# Reading a nanobody interface on an HPr family phosphocarrier protein, one change at a time

The target is the HPr family phosphocarrier protein from an unclassified Microbacterium.

Target sequence: MMQRRVRITTGHGAHARPVAELARLALGHSRPIILTTERGERVDLTSILAVMDLGLNEGETVVLETAPSATAGAVLDAMADVLAPSQRPR

Starting nanobody: QVQLVESGGGLVQPGGRLRLSCAASGFTSRINQMQWYRQSPGTERELVAAIRIRDGSTDYGDSVKGRFTISRDNAKTTVYLEMNSLKPEDTATYYCSAITPRGFYWGRGTQVTVSS

Here is the predicted structure of the unmutated complex.
């Protein structure tokens, strides 16, 4: 499995927007993408309902993982950019 | 107003060459990767080639390795697919795709036909 560890830096007022963006990325990707929270919750990001129910907390670290593929690295990087835009150079 | 526009498709003989282009416009976020897919009638869409926009690293489908090359322009707004040693099996609609933090984007496709 290919993984990305991400510390969430998006503010409290962007909770719905980051979730919607993750769901759009997950729906475009051909393989399941799993998010694991510090609390041990595991969410399949290809499920719109599961993503919309996902509580994202600023300062929390999550792990994103998916099977290796030609698009996996780019999707995980794009999801990391959604969750932590201030941590990545443009 | 985000667009991916493919060009360069056409009819070519076996053993021939073509160069496809995909121009990206209207993107307001960074493009993480661009790729080419293809689909023949009666088959599933398959990955042909991918290029990470920031560092230029590439990946290829097994059926095209050694024959096709993906590249990008210096402005990183256009990607190319150089297709060499074309075979009838390469006949397909070729689609450009991009991955951004906002999602996956798709072009309308360009037809490549390899026939005697």
């Amino acid at each position: 499995m290919m993984q990305r560890r991400v510390r969430i830096t998006t503010g409290h007022g962007a909770h719905a927007r980051p979730v919607a963006e993750l769901a759009r990325l997950a729906l475009g990707h051909s393989r399941p993408i799993i998010l694991t929270t510090e609390r041990g919750e595991r969410v399949d990001l290809t499920s719109i309902l599961a993503v919309m129910d996902l509580g994202l907390n600023e300062g929390e670290t999550v792990v994103l993982e998916t099977a290796p593929s030609a698009t996996a690295g780019a999707v995980l990087d794009a999801m990391a950019d959604v969750l932590a835009p201030s941590q990545r150079p443009r | 107003q985000v667009q991916l526009v493919e060009s360069g498709g056409g009819l070519v003989q076996p053993g021939g060459r073509l160069r496809l282009s995909c121009a990206a416009s209207g993107f307001t976020s960074r493009i993480n990767q661009m790729q080419w897919y293809r689909q023949s009638p009666g088959t599933e869409r398959e990955l042909v080639a991918a290029i990470r926009i920031r560092d230029g690293s590439t990946d290829y489908g097994d059926s095209v390795k050694g024959r096709f090359t993906i590249s990008r322009d210096n402005a990183k707004t256009t990607v190319y697919l150089e297709m060499n040693s074309l075979k009838p099996e390469d006949t397909a609609t070729y689609y450009c795709s991009a991955i951004t933090p906002r999602g996956f984007y798709w072009g309308r496709g360009t037809q490549v036909t390899v026939s005697s």

Every structure here is modelled, and every stated effect on binding comes from a computed interface score, not from an experiment.

## Step 1: R52K

Is binding to the target worse or better with R52K, a change in the nanobody's CDR2?

Prediction: worse. The starting design remains the incumbent.

Residues are numbered sequentially along each chain. In the incumbent, binder R52 forms a salt bridge with target D77 and lies against target A74, although it also sits near the like-charged target R4. K52 keeps the positive charge but holds no steady contact with the target. Nearby, binder R54 picks up a contact with target R90, which does not make up the difference. A likely reason is that lysine, lacking arginine's broad, flat charged group, is less able to serve D77 and A74 together.

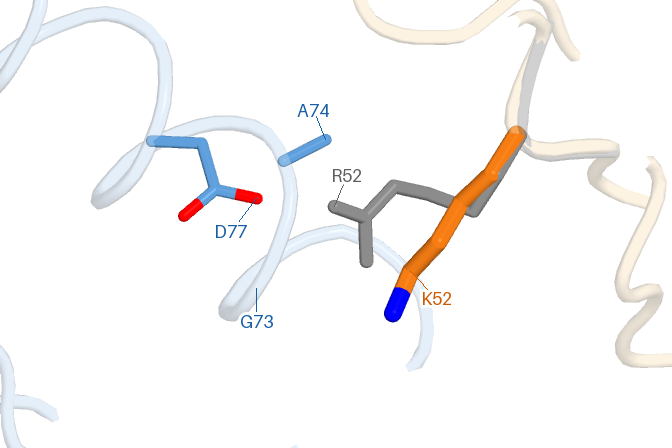
Close-up of R52K with target residues G73, A74 and D77; the old side chain is gray, the new one orange and the target's residues blue. Here and below, any dashes link polar atoms that lie close in one sampled model; only those that persist from model to model count as bonds in the text.

## Step 2: N32S

What is the expected binding outcome of N32S, in CDR1?

Prediction: probably much diminished binding. The incumbent stays.

Binder N32 rests on target A78, on the helix that also carries A74, D77 and D81. S32 makes only a marginal contact with A74. Serine is smaller than asparagine, so the loss plausibly reflects a side chain too short to cover this stretch of helix.

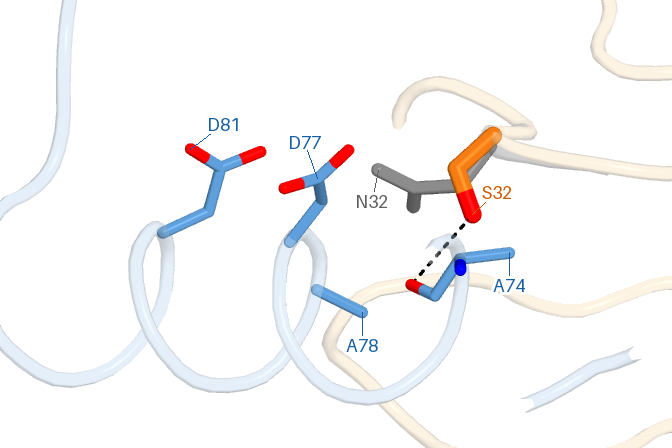
Close-up of N32S with target residues A74, D77, A78 and D81.

## Step 3: Q33Y and I99L

Is the interaction with the target likely to be reinforced by Q33Y in CDR1 together with I99L in CDR3?

Prediction: no, likely undermined, and by a wide margin. The incumbent stays.

In the incumbent, the side chain of binder Q33 hydrogen-bonds to the backbone of target A70 and touches A74. Binder I99 packs against target T71, A74 and V75. With both changed, the model does not settle on a reliable placement, so there are no new contacts to interpret. Tyrosine's extra bulk at 33 may be hard to fit, but this pair cannot say which change does the harm.

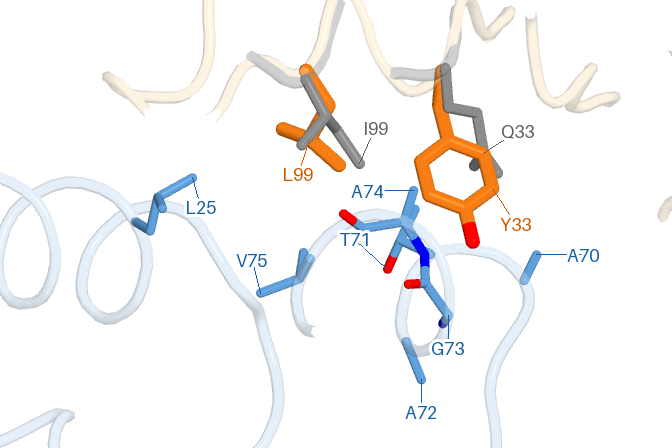
Close-up of Q33Y and I99L, the variant laid onto the earlier design's pose, with target residues L25, A70, T71, A72, G73, A74 and V75.

## Step 4: N32S and I53P

I need a binder at least as good as the incumbent. Does the variant with N32S in CDR1 and I53P in CDR2 clear that bar?

Prediction: no, it falls far short. The incumbent stays.

S32 now touches target A74, and its side chain hydrogen-bonds to that residue's backbone, but N32's contact with A78 is gone. Position 53 has no steady target contact before or after. Elsewhere, binder P101 gains A78, while binder R52 loses A74 and binder D59 loses A70. Proline is a rigid residue, so it may disturb CDR2 around it; still, N32S is also present, and the damage cannot be divided between them.

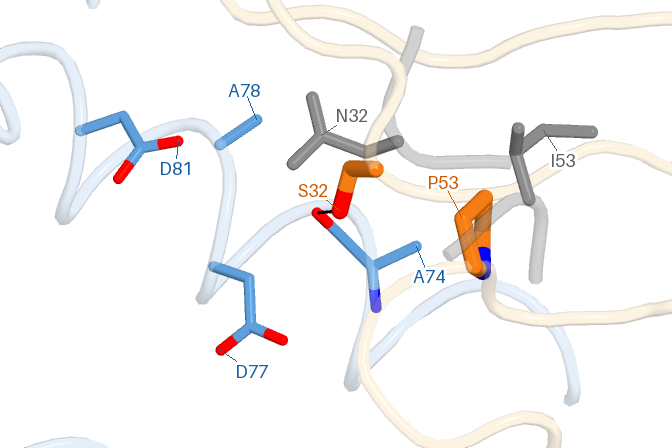
Close-up of N32S and I53P with target residues A74, D77, A78 and D81.

## Step 5: Q33H

With Q33H, again in CDR1, is binding to the target tightened or loosened?

Prediction: loosened, by the look of it, and severely. The incumbent stays.

What is at stake is the Q33 side chain's hydrogen bond to the backbone of target A70, along with its contact with A74. The model gives H33 no dependable position, so its contacts cannot be read. Histidine is polar too, which suggests that polarity alone is not enough here and that glutamine's particular shape matters.

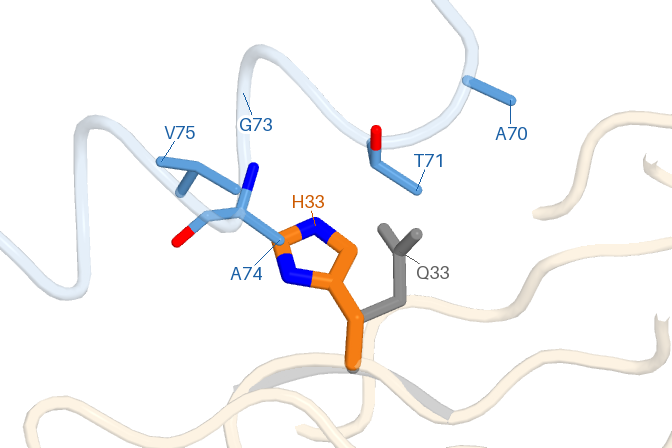
Close-up of Q33H, the variant laid onto the earlier design's pose, with target residues A70, T71, G73, A74 and V75.

## Step 6: Q35I and R52Q

If it isn't too much trouble, could you let me know whether Q35I in CDR1 plus R52Q in CDR2 is likely to hurt the interaction with the target?

Prediction: yes, it likely hurts it badly. The incumbent stays.

Binder Q35 makes only marginal contact with target T71, whereas binder R52 has its salt bridge with D77 and its contact with A74. Once again the variant's placement is too uncertain to supply new contacts. Glutamine carries no charge and cannot replace the salt bridge, which may contribute to the loss, though the share due to Q35I is unknown.

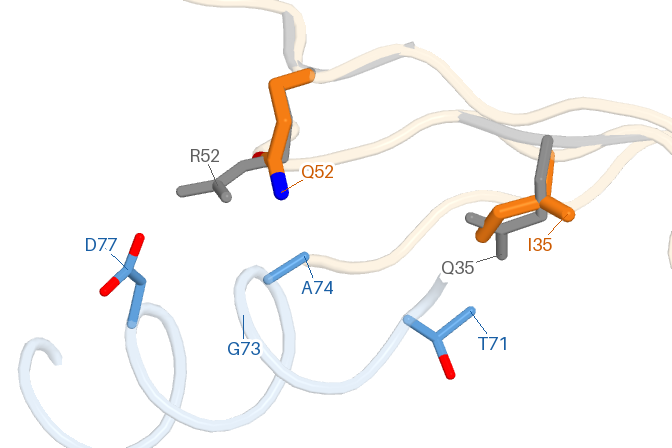
Close-up of Q35I and R52Q, the variant laid onto the earlier design's pose, with target residues T71, G73, A74 and D77.

## Step 7: N32Y and R54D

Is binding to the target worse or better with N32Y in CDR1 and R54D in CDR2?

Prediction: better. This variant becomes the incumbent, carrying Y32 and D54 forward.

Where N32 touches only target A78, Y32 spreads over A74, D77, A78 and D81 and adds a hydrogen bond to D81. Position 54 has no steady target contact with either residue. The salt bridge between binder R30 and target D81 disappears, yet the overall prediction still improves. The large aromatic ring offers a plausible reason, being able to cover more of the helix, but the two changes arrive together and R54D's share remains open.

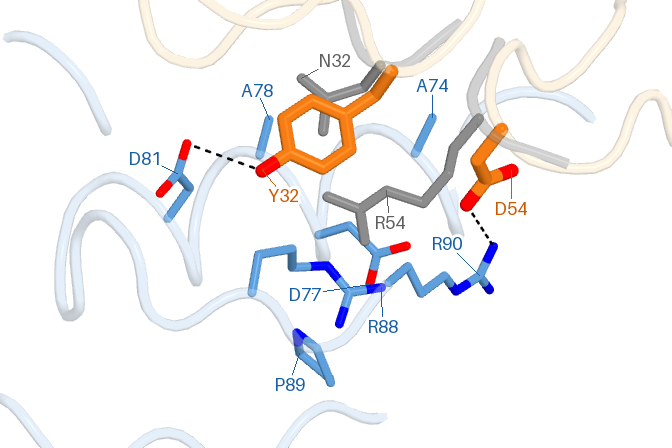
Close-up of N32Y and R54D with target residues A74, D77, A78, D81, R88, P89 and R90.

## Step 8: I99Y and F104Y

What is the expected binding outcome of I99Y and F104Y, both in CDR3?

Prediction: probably far weaker binding. The incumbent stays.

Binder I99 packs against target T71, A74 and V75, and binder F104 against G28, H29, T71 and V75, so the two share a largely nonpolar patch. The variant has no trustworthy modelled placement. Each tyrosine brings a polar hydroxyl, which may suit such a patch poorly, but the pair does not show which position is the more sensitive.

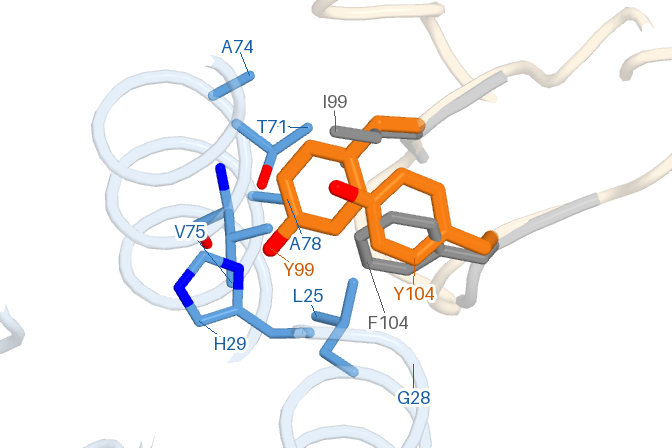
Close-up of I99Y and F104Y, the variant laid onto the earlier design's pose, with target residues L25, G28, H29, T71, A74, V75 and A78.

## Step 9: I99L

Is the interaction with the target likely to be reinforced by I99L alone, in CDR3?

Prediction: no, likely undermined, and heavily. The incumbent stays.

L99 keeps target A74 and V75 but loses T71. The effects reach further: binder Y32 loses A74 and D77, and binder R52 no longer sits near target R4. Leucine is as greasy as isoleucine and similar in size, so the likely issue is shape, with isoleucine's branching fitting this spot better.

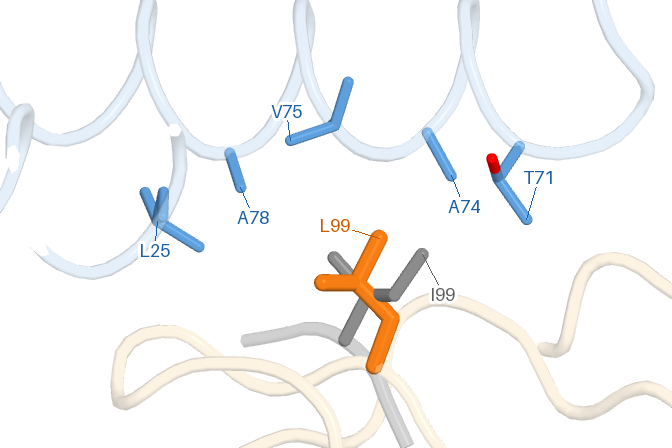
Close-up of I99L with target residues L25, T71, A74, V75 and A78.

## Step 10: R102Y

I need a binder at least as good as the incumbent. Does the R102Y variant, changed in CDR3, clear that bar?

Prediction: yes, it roughly matches it. With no gain, the incumbent is kept.

Binder R102 forms a salt bridge with target E21, while Y102 only grazes E21 and R24. Losing a salt bridge might be expected to cost something. However, binder R30 regains its salt bridge with target D81, even as binder P101 lets go of D81. The regained charge pair may offset the lost one.

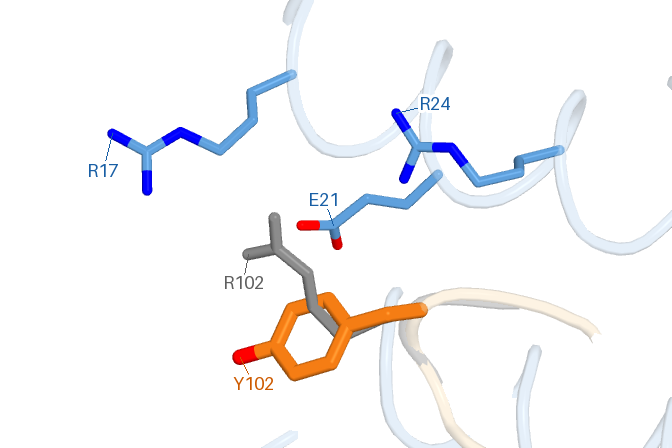
Close-up of R102Y with target residues R17, E21 and R24.

## Step 11: R30E

With R30E, in CDR1, is binding to the target tightened or loosened?

Prediction: seemingly neither. The incumbent stays.

Binder R30 lies near target R88, an unfavorable pairing of like charges. E30 reverses the charge but makes only a faint contact with target R90, and binder Y32 loses its contact with A74. Removing the repulsion probably brings little because no firm new salt bridge takes its place.

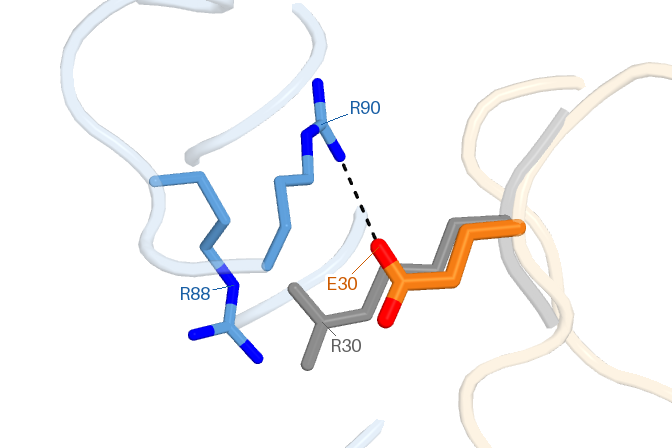
Close-up of R30E with target residues R88 and R90.

## Step 12: Y32L and R52L

If it isn't too much trouble, could you let me know whether Y32L in CDR1 with R52L in CDR2 is likely to hurt the interaction with the target?

Prediction: yes, it likely hurts it severely. The incumbent stays.

Binder Y32 covers target A74, D77, A78 and D81, with a hydrogen bond to D81, and binder R52 pairs with D77. The model finds no reliable placement for the double variant. Leucine has neither an aromatic ring nor a charge, so both anchors are plausibly weakened, in proportions this step cannot reveal.

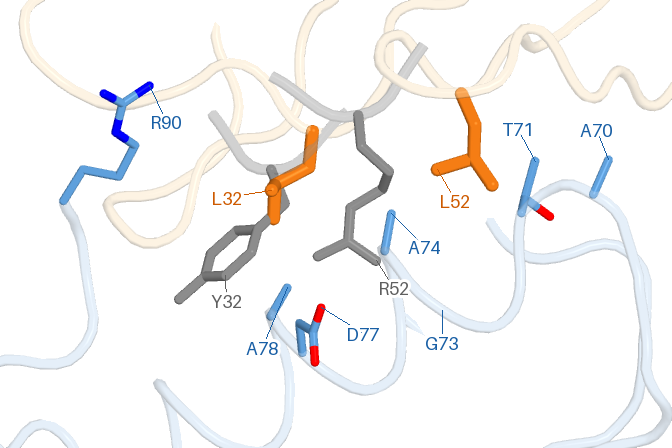
Close-up of Y32L and R52L with target residues A70, T71, G73, A74, D77, A78 and R90.

## Step 13: R52K and F104W

Is binding to the target worse or better with R52K in CDR2 and F104W in CDR3?

Prediction: neither; about unchanged. The incumbent stays.

K52 keeps the salt bridge with target D77 this time but loses A74. W104 holds all of F104's contacts, at G28, H29, T71 and V75, and adds packing on L25 and a side-chain hydrogen bond to that residue's backbone. The larger tryptophan may be compensating for a weaker residue at 52, since R52K alone is predicted to be worse in the starting design. F104W has not been tried by itself, so this remains a guess.

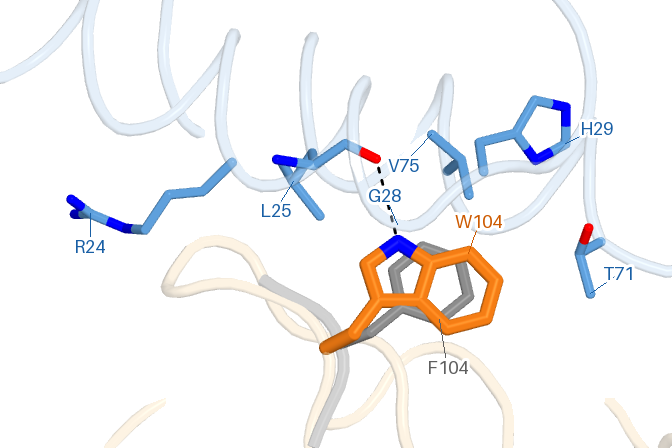
Close-up of F104W with target residues R24, L25, G28, H29, T71 and V75.

## Step 14: D54A and I99E

What is the expected binding outcome of D54A in CDR2 and I99E in CDR3?

Prediction: probably greatly diminished binding. The incumbent stays.

Binder D54 has no steady target contact to lose, whereas I99 packs on target T71, A74 and V75. The variant's own placement is unreliable. Putting a charged glutamate against that mostly nonpolar patch is a plausible cause, though D54A cannot be cleared of a part in it.

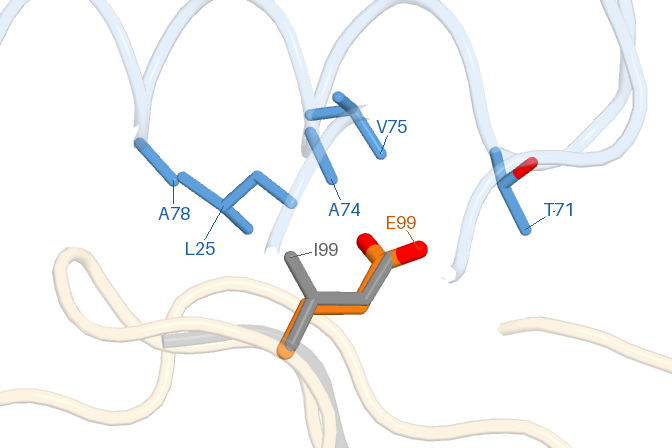
Close-up of I99E, the variant laid onto the earlier design's pose, with target residues L25, T71, A74, V75 and A78.

## Step 15: Y32S

Is the interaction with the target likely to be reinforced by Y32S, in CDR1?

Prediction: no, likely undermined, and strongly. The incumbent stays.

Y32's contacts with target A74, D77, A78 and D81 shrink to a faint touch on A74, and the hydrogen bond to D81 goes too. As this is the only change, it shows how much the modelled interface relies on the side chain at 32. The small serine probably leaves the helix largely uncovered.

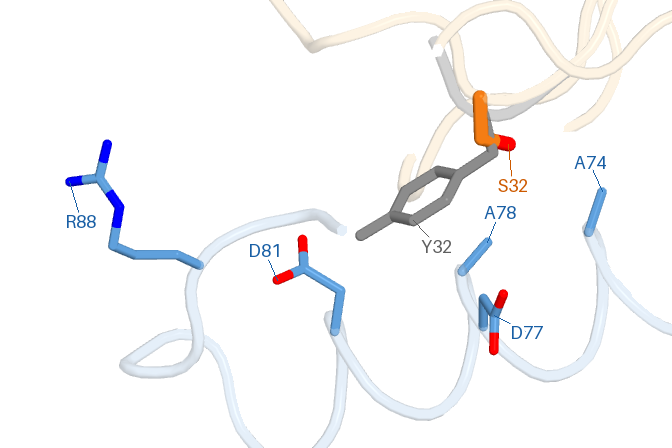
Close-up of Y32S with target residues A74, D77, A78, D81 and R88.

## Step 16: Y32F

I need a binder at least as good as the incumbent. Does the Y32F variant, also in CDR1, clear that bar?

Prediction: yes, and it surpasses it. This variant becomes the incumbent, now with F32 and D54.

F32 still packs on target D77, A78 and D81, but gives up A74 and the hydrogen bond to D81. Fewer contacts and a better prediction make an instructive pair. Phenylalanine keeps the ring without the hydroxyl, so the ring appears to be what counts, and leaving out a polar group that must shed water may even help.

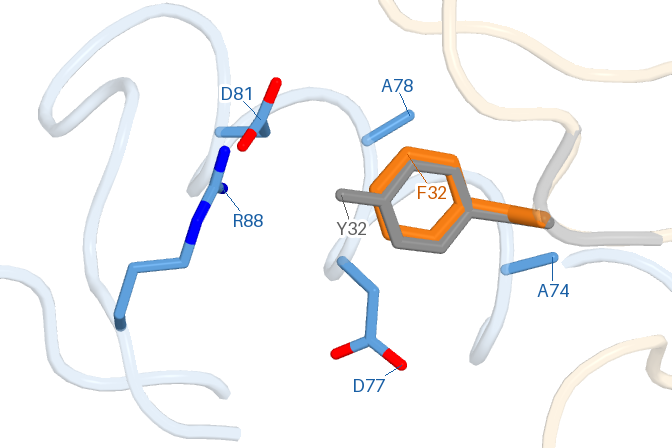
Close-up of Y32F with target residues A74, D77, A78, D81 and R88.

## Step 17: R52E

With R52E, in CDR2, is binding to the target tightened or loosened?

Prediction: loosened, by the look of it, and drastically. The incumbent stays.

The salt bridge with target D77 is lost, and E52 only skims A74. Binder Q35 gains a contact with T71, while framework residue L47 loses A70. The likely reason is charge: glutamate is negative, as is D77, so attraction gives way to repulsion.

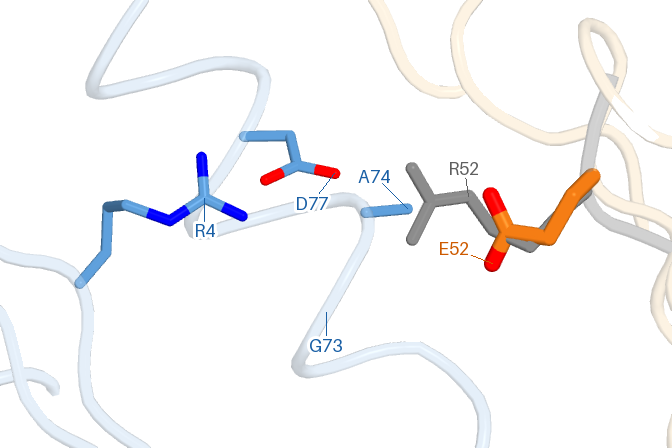
Close-up of R52E with target residues R4, G73, A74 and D77.

## Step 18: G103L

If it isn't too much trouble, could you let me know whether G103L, in CDR3, is likely to hurt the interaction with the target?

Prediction: yes, it likely hurts it. The incumbent stays.

Binder G103 barely meets target L25, and L103 gains little, with weak contacts to R24 and L25. Meanwhile its neighbors suffer: I99 loses V75, and the hydrogen bond from R102's backbone to target R24 is gone. The added bulk probably shifts the loop slightly.

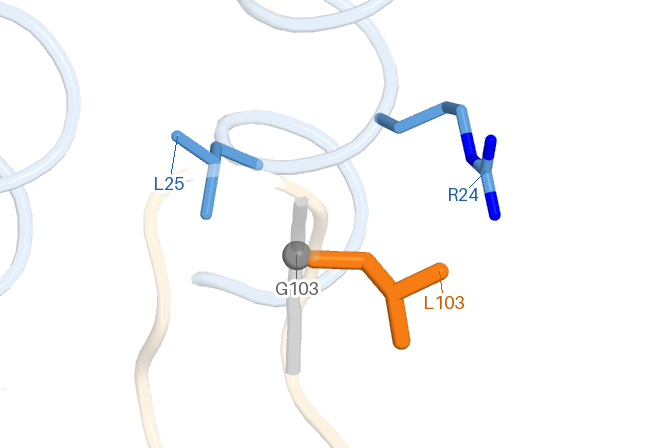
Close-up of G103L with target residues R24 and L25.

## The resulting design

The best predicted design is the Y32F variant from step 16. It differs from the starting nanobody by N32F and R54D, and is predicted to bind far better than that start.

Final sequence: QVQLVESGGGLVQPGGRLRLSCAASGFTSRIFQMQWYRQSPGTERELVAAIRIDDGSTDYGDSVKGRFTISRDNAKTTVYLEMNSLKPEDTATYYCSAITPRGFYWGRGTQVTVSS

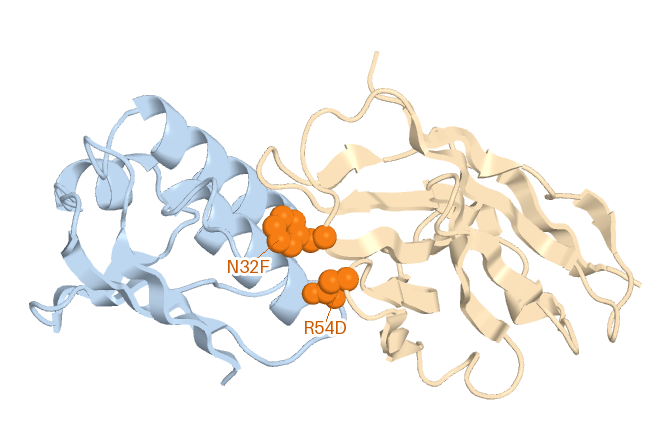
The whole final complex, target pale blue and binder pale orange, with the side chains that differ from the start as orange spheres.

## What this target wants from a binder

The predictions favor a binder that lays a ring along the target helix at D77, A78 and D81. At binder position 32, phenylalanine is preferred to tyrosine, and serine fails in each setting tried. Leucine also does badly there, though only alongside R52L.

Position 52 calls for arginine, to pair with D77 and rest on A74. Lysine is a weaker stand-in, glutamate is strongly disfavored, and the neutral residues tried both fail in company with other changes. Position 33 favors glutamine, whose side chain reaches the backbone of A70.

In CDR3, position 99 wants isoleucine against T71, A74 and V75; even leucine is costly. Position 104 wants a large aromatic: phenylalanine serves well and tryptophan looks tolerable, while tyrosine is in doubt because it was tried only with I99Y. Glycine is best kept at 103, where added bulk disturbs its neighbors.

Positions 30 and 102 are more forgiving, since the one replacement tried at each leaves the prediction about level. The value of aspartate at 54 is unresolved, because it arrived together with N32Y. Above all, the predictions advise against shrinking the side chain at 32, reversing the charge at 52, or reshaping the snug contact at 99.